Target, a retrotransposon Copia-like N-terminal domain-containing protein from the NPAAA clade: MTRNANAGAIAPPAPPPQDPSQIPENIYYVHPFDGPSSVSVSPVLTHSNYHDWARSMRRALGAKNKFDFVDGTIPVPIPFDPSYKAWSRCNMLVHSWIMNSVKESIAQSIIYLYYSF

Starting nanobody: QVQLQESGGGSVQAGGSLRLSCVASGSINIRFPADWYRQAPGKQRELVAGIMGEVFRWYGDFVKGRFTISRDNAKNTVYLQMDSLKPEDTAVYYCAALDPGEADGDYDYWGHGTQVTVSS

The site is largely helical, with a short strand at target residues 110 to 112. The binder's CDR2 pairs with this strand and lies against a hydrophobic patch that includes target Tyr50, Trp53 and Ile98. CDR1 sits by target His51 and Ala54, and CDR3 faces target Arg55, Arg58 and Arg59. Numbering is sequential along each chain, with no antibody scheme applied. All structures and outcomes here are computed, and none is measured.

## Mutant 1

Changing binder Gly53 to Met and Leu98 to Trp is predicted to be damaging. Gly53 in CDR2 only grazes target Val70 and Asp71, while Leu98 in CDR3 rests on target Arg55. Both replacements add bulk, but the mutant cannot be placed reliably, so crowding is only a guess.

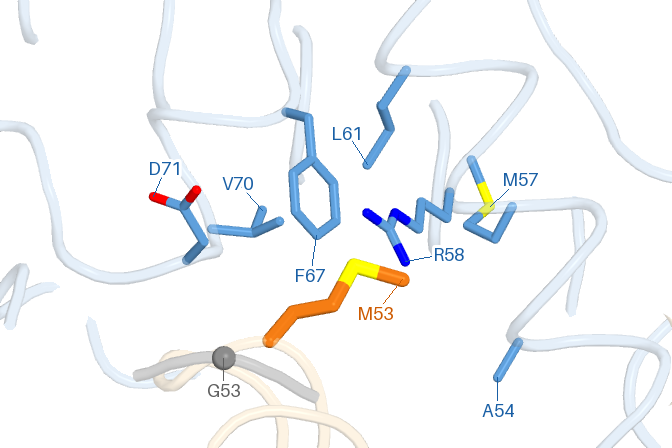
Binder Gly53 to Met near target Phe67, Val70 and Asp71, with the old side chain gray, the new one orange and target residues blue. In every panel, a dashed line is a polar contact in that particular model; the text counts only contacts that most of the models share.

## Mutant 2

With binder Gly53 to Ile, Phe56 to Asn and Pro100 to Tyr, the predicted effect is strongly negative. No dependable pose emerges. Phe56 normally contacts target Tyr50, Trp53, Ile98 and Ile110, and a small polar amide probably suits that patch poorly, though the other mutations may contribute.

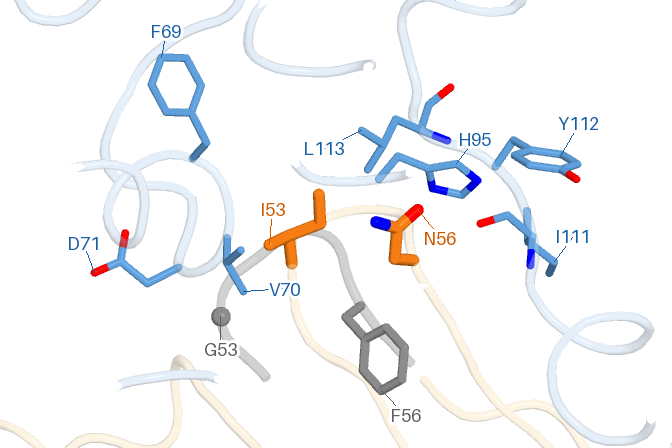
Binder Phe56 to Asn and Gly53 to Ile, with target Val70, Asp71 and Tyr112.

## Mutant 3

Binder Phe56 to Leu, Pro100 to Leu and Asp106 to Val are heavily disfavored by the calculation. The pose is again uncertain. Pro100 has little contact to lose, but leucine lacks the ring of Phe56, and valine cannot reproduce the salt bridges from Asp106 to target Arg58 and Arg59.

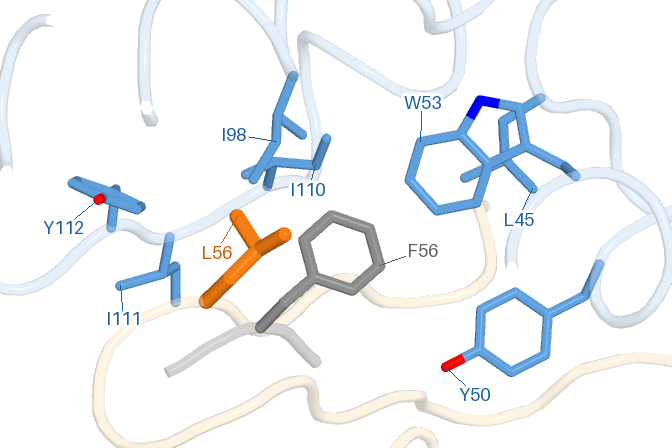
Binder Phe56 to Leu, with target Tyr50, Trp53, Ile98 and Ile110.

## Mutant 4

Binder Asp35 to Met, Glu54 to His and Leu98 to Glu are predicted to be tolerated, with no real gain. Met35 exchanges a hydrogen bond to target His51 for packing, and Glu98 adds salt bridges to target Arg55 and Arg58. His54 keeps the backbone bond to target Val70, which needs no particular side chain. Gains and losses may cancel. The starting design remains the running best.

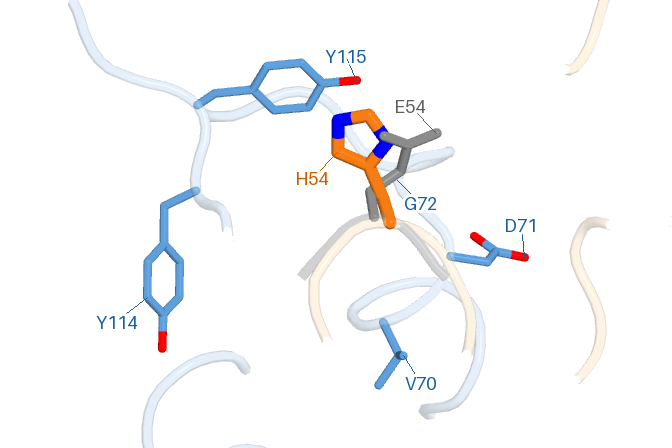
Binder Glu54 to His, with target Val70, Asp71 and Gly72.

## Mutant 5

The combination of binder Pro33 to Leu and Val55 to Arg is superior by the score and becomes the running best. In CDR1, Pro33 touches only target Ala54, whereas leucine also reaches Tyr50 and His51. In CDR2, Arg55 gives up valine's packing on target Val70 and Tyr114 but adds a hydrogen bond to the target Leu113 backbone. Greater reach plausibly helps at either position.

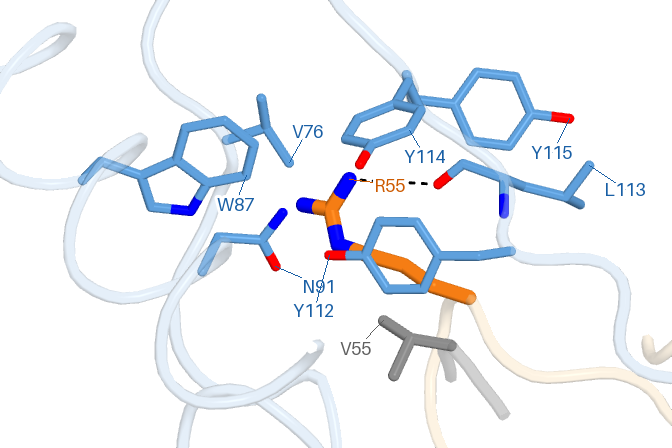
Binder Val55 to Arg, with target Tyr112, Leu113 and Tyr114.

## Mutant 6

Binder Asp35 to Phe, Arg55 to Pro and Arg57 to Leu are predicted to be severely damaging. Proline has no amide hydrogen to donate, and position 55 loses its hydrogen bonds to target Leu113, a likely cause. Phe35 also loses the bond to target His51. Leu57 preserves arginine's contacts with target Ile111 and Leu113.

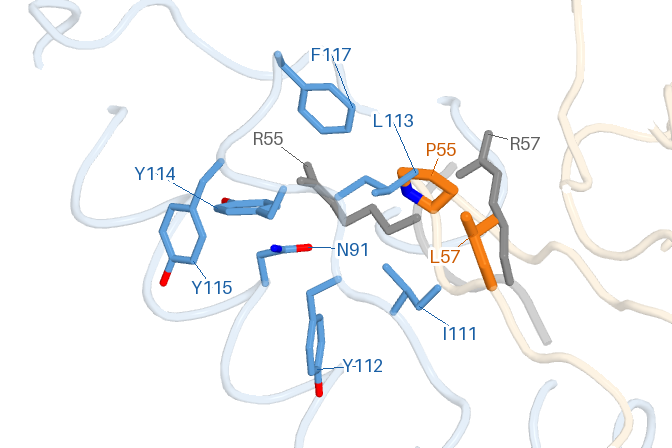
Binder Arg55 to Pro and Arg57 to Leu, with target Ile111, Tyr112 and Leu113.

## Mutant 7

Changing binder Phe56 to Trp and Ala97 to Asp gives a far inferior score. The larger ring keeps target Ile98 and Ile110 and adds His95 and Met99, yet binder contacts with target His51 and Ser109 disappear elsewhere. Tryptophan may shift the fit, or the charge at position 97, which makes no lasting target contact, may disturb the nanobody itself.

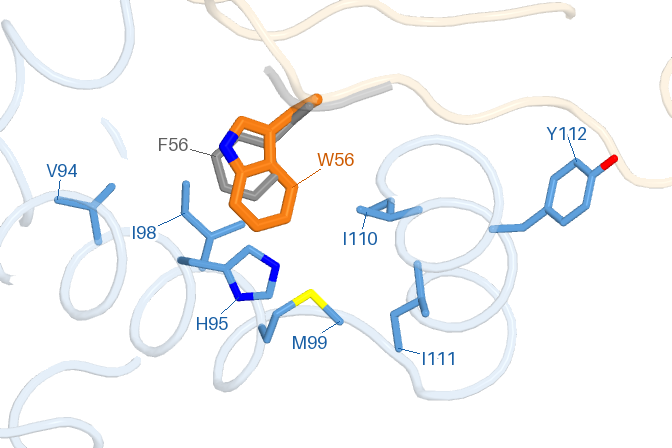
Binder Phe56 to Trp, with target His95, Ile98, Met99 and Ile110.

## Mutant 8

Binder Trp58 to Leu and Gly105 to Asp are predicted to be highly advantageous, and both enter the running best. Leu58 retains target Leu45 and Ile110, leaves Ile106, and picks up His47, Tyr50 and Ser109. Binder Met52 and Tyr59 gain backbone hydrogen bonds, suggesting that the smaller side chain lets CDR2 settle closer. Position 105 has no persistent contact before or after, although its new charge could complement the target's arginines from a distance.

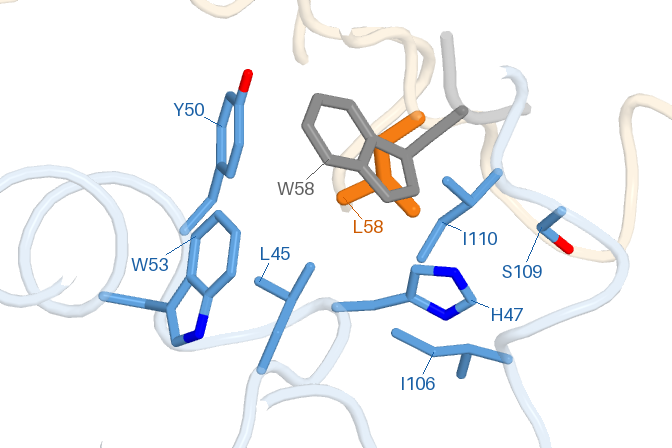
Binder Trp58 to Leu, with target Leu45, His47, Tyr50 and Ile110.

## Mutant 9

For binder Tyr107 to Gly and Asp108 to Arg, the predicted effect is neutral, and the running best stands. Position 107 hardly engages the target in either form. Asp108 bonds to target His51 and Arg55, whereas arginine pairs with target Asp52 and sits near the like charge of target Arg55. This mixed surface seems to accept either charge.

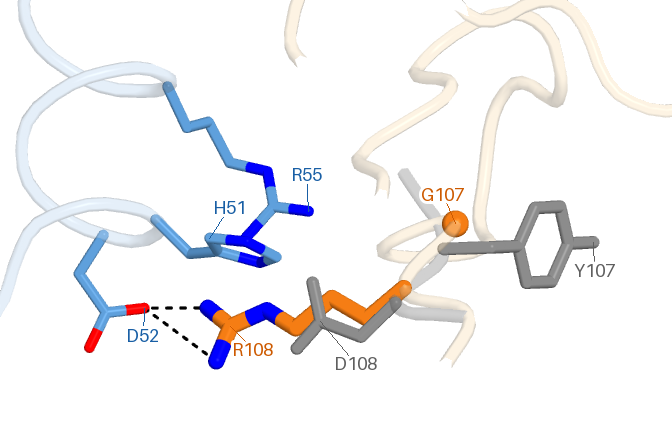
Binder Asp108 to Arg and Tyr107 to Gly, with target His51, Asp52 and Arg55.

## Mutant 10

The calculation disfavors binder Arg55 to Ser with Arg57 to Leu. In the running best, binder Arg55 hydrogen-bonds to the backbone of target Phe69, Val70, Leu113 and Tyr114. Serine keeps only the main-chain bond to Leu113, probably because it is too short to span the site. Leu57 stays paired with target Ile111 while its packing moves to Leu113.

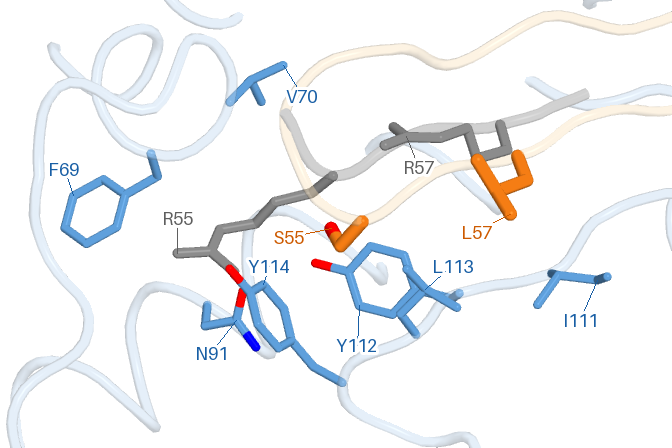
Binder Arg55 to Ser and Arg57 to Leu, with target Phe69, Val70, Ile111 and Leu113.

## Mutant 11

Binder Phe32 to Ile, Glu54 to Gly and Arg57 to Leu have a positive predicted effect, giving a new running best. Ile32 keeps target Arg58 but releases Ala54 and Phe67. Gly54 extends its backbone bonding from target Val70 to Asp71 and Phe117, perhaps through greater flexibility. Leu57 now contacts target Ile111, Leu113 and Phe117, a hydrophobic group suited to it. Since Leu57 also appears in two inferior mutants, its value may depend on its neighbors, including binder Arg55.

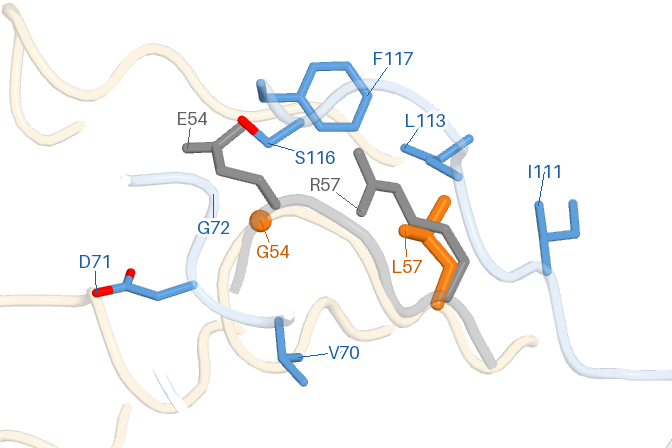
Binder Glu54 to Gly and Arg57 to Leu, with target Val70, Asp71, Leu113 and Phe117.

## Mutant 12

The mutant carrying binder Asp35 to Gly, Gly50 to Thr and Asp106 to Thr is far inferior by the score. Thr50 gains packing on target Tyr50, but Gly35 abandons target His51. Thr106 hydrogen-bonds to target Arg55 yet, being uncharged, forfeits the salt bridges to Arg58 and Arg59. These polar losses probably outweigh the added packing.

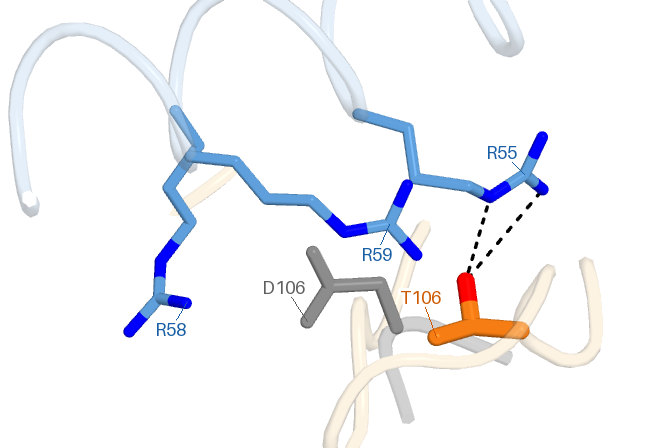
Binder Asp106 to Thr, with target Arg55, Arg58 and Arg59.

## Mutant 13

Binder Arg31 to Lys and Leu57 to Ile are disfavored by the calculation. Lys31 makes closer contact with target Asp71 than arginine does. Ile57 maintains the strand pairing but loses its packing on target Ile111, Leu113 and Phe117. Isoleucine branches nearer the backbone than leucine, so shape may matter here as well as hydrophobicity.

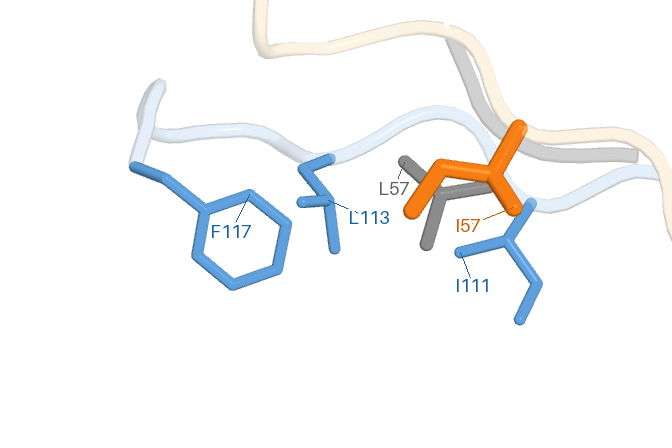
Binder Leu57 to Ile, with target Ile111, Leu113 and Phe117.

## Mutant 14

The predicted effect of binder Arg55 to Trp and Asp104 to Glu is sharply negative. Trp55 packs widely and retains several backbone bonds, but lacks arginine's hydrogen bonds to target Asn91 and Tyr112. Several binder contacts with target Phe117 also vanish. Glu104 keeps the salt bridge to target Arg58 while losing a backbone bond to Arg59. Bulk appears a poor substitute for arginine's multiple donors, though the two mutations are not separated.

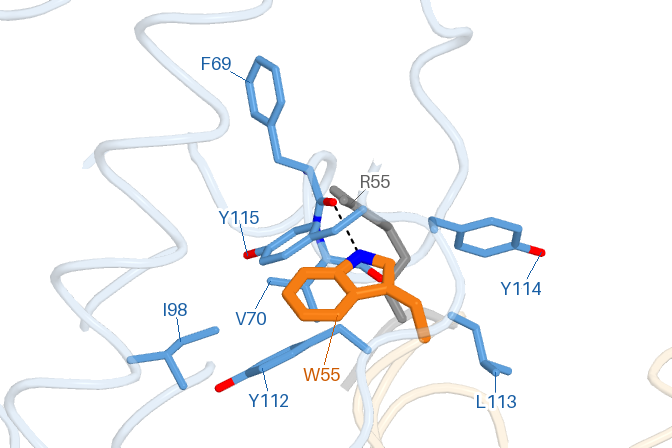
Binder Arg55 to Trp, with target Phe69, Val70, Tyr112 and Leu113.

## Mutant 15

Binder Leu57 to Ala and Asp106 to Gln are predicted to be very damaging. Alanine holds the backbone bond to target Ile111 but no longer packs against Ile111, Leu113 or Phe117. Glutamine still rests on target Arg55 but forms no salt bridges with Arg58 or Arg59. Either loss could account for the decline.

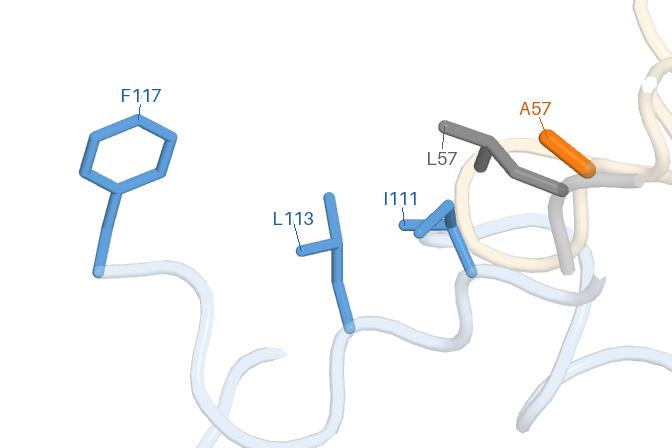
Binder Leu57 to Ala, with target Ile111, Leu113 and Phe117.

## Mutant 16

The calculation strongly disfavors binder Ile32 to Phe, Phe56 to Ile and Tyr59 to Asn. Phe32 recovers target Ala54 and Phe67, and Asn59 keeps its backbone bonds while losing packing on target Ile111. Ile56 gains target Val70 but loses Leu45, Tyr50, Trp53 and Ile110, suggesting that it underfills the patch occupied by the ring.

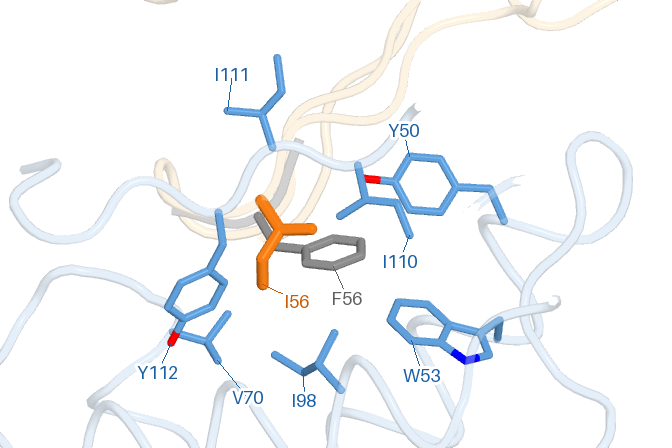
Binder Phe56 to Ile, with target Tyr50, Trp53, Val70 and Ile110.

## The resulting design

The overall best is mutant 11, far superior to the start by the score and with a confidently predicted interface. It carries Phe32 to Ile, Pro33 to Leu, Glu54 to Gly, Val55 to Arg, Arg57 to Leu, Trp58 to Leu and Gly105 to Asp.

Its sequence: QVQLQESGGGSVQAGGSLRLSCVASGSINIRILADWYRQAPGKQRELVAGIMGGRFLLYGDFVKGRFTISRDNAKNTVYLQMDSLKPEDTAVYYCAALDPGEADDDYDYWGHGTQVTVSS

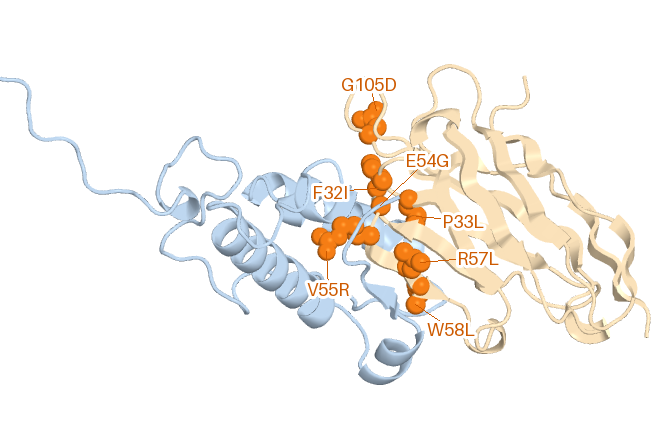
The whole final complex, with the target pale blue, the binder pale orange and side chains that differ from the start as orange spheres.

Because every mutant combines mutations, preferences at single positions are inferences. The predictions favor a CDR2 that pairs its backbone with target Ser109, Ile111 and Leu113. Within that loop they favor glycine at 54, arginine at 55 for its many hydrogen bonds, and phenylalanine at 56 against target Tyr50, Trp53 and Ile98. Leucine suits binder position 57 beside target Phe117, position 58 beside target Leu45 and His47, and CDR1 position 33 beside target Ala54. In CDR3, aspartates at 104 and 106 complement target Arg58 and Arg59, while binder position 108 appears permissive.

The predictions argue against replacing binder Phe56 or Arg55, enlarging Gly53, changing Leu57 to isoleucine or alanine, neutralizing Asp106, or leaving position 35 out of contact with target His51.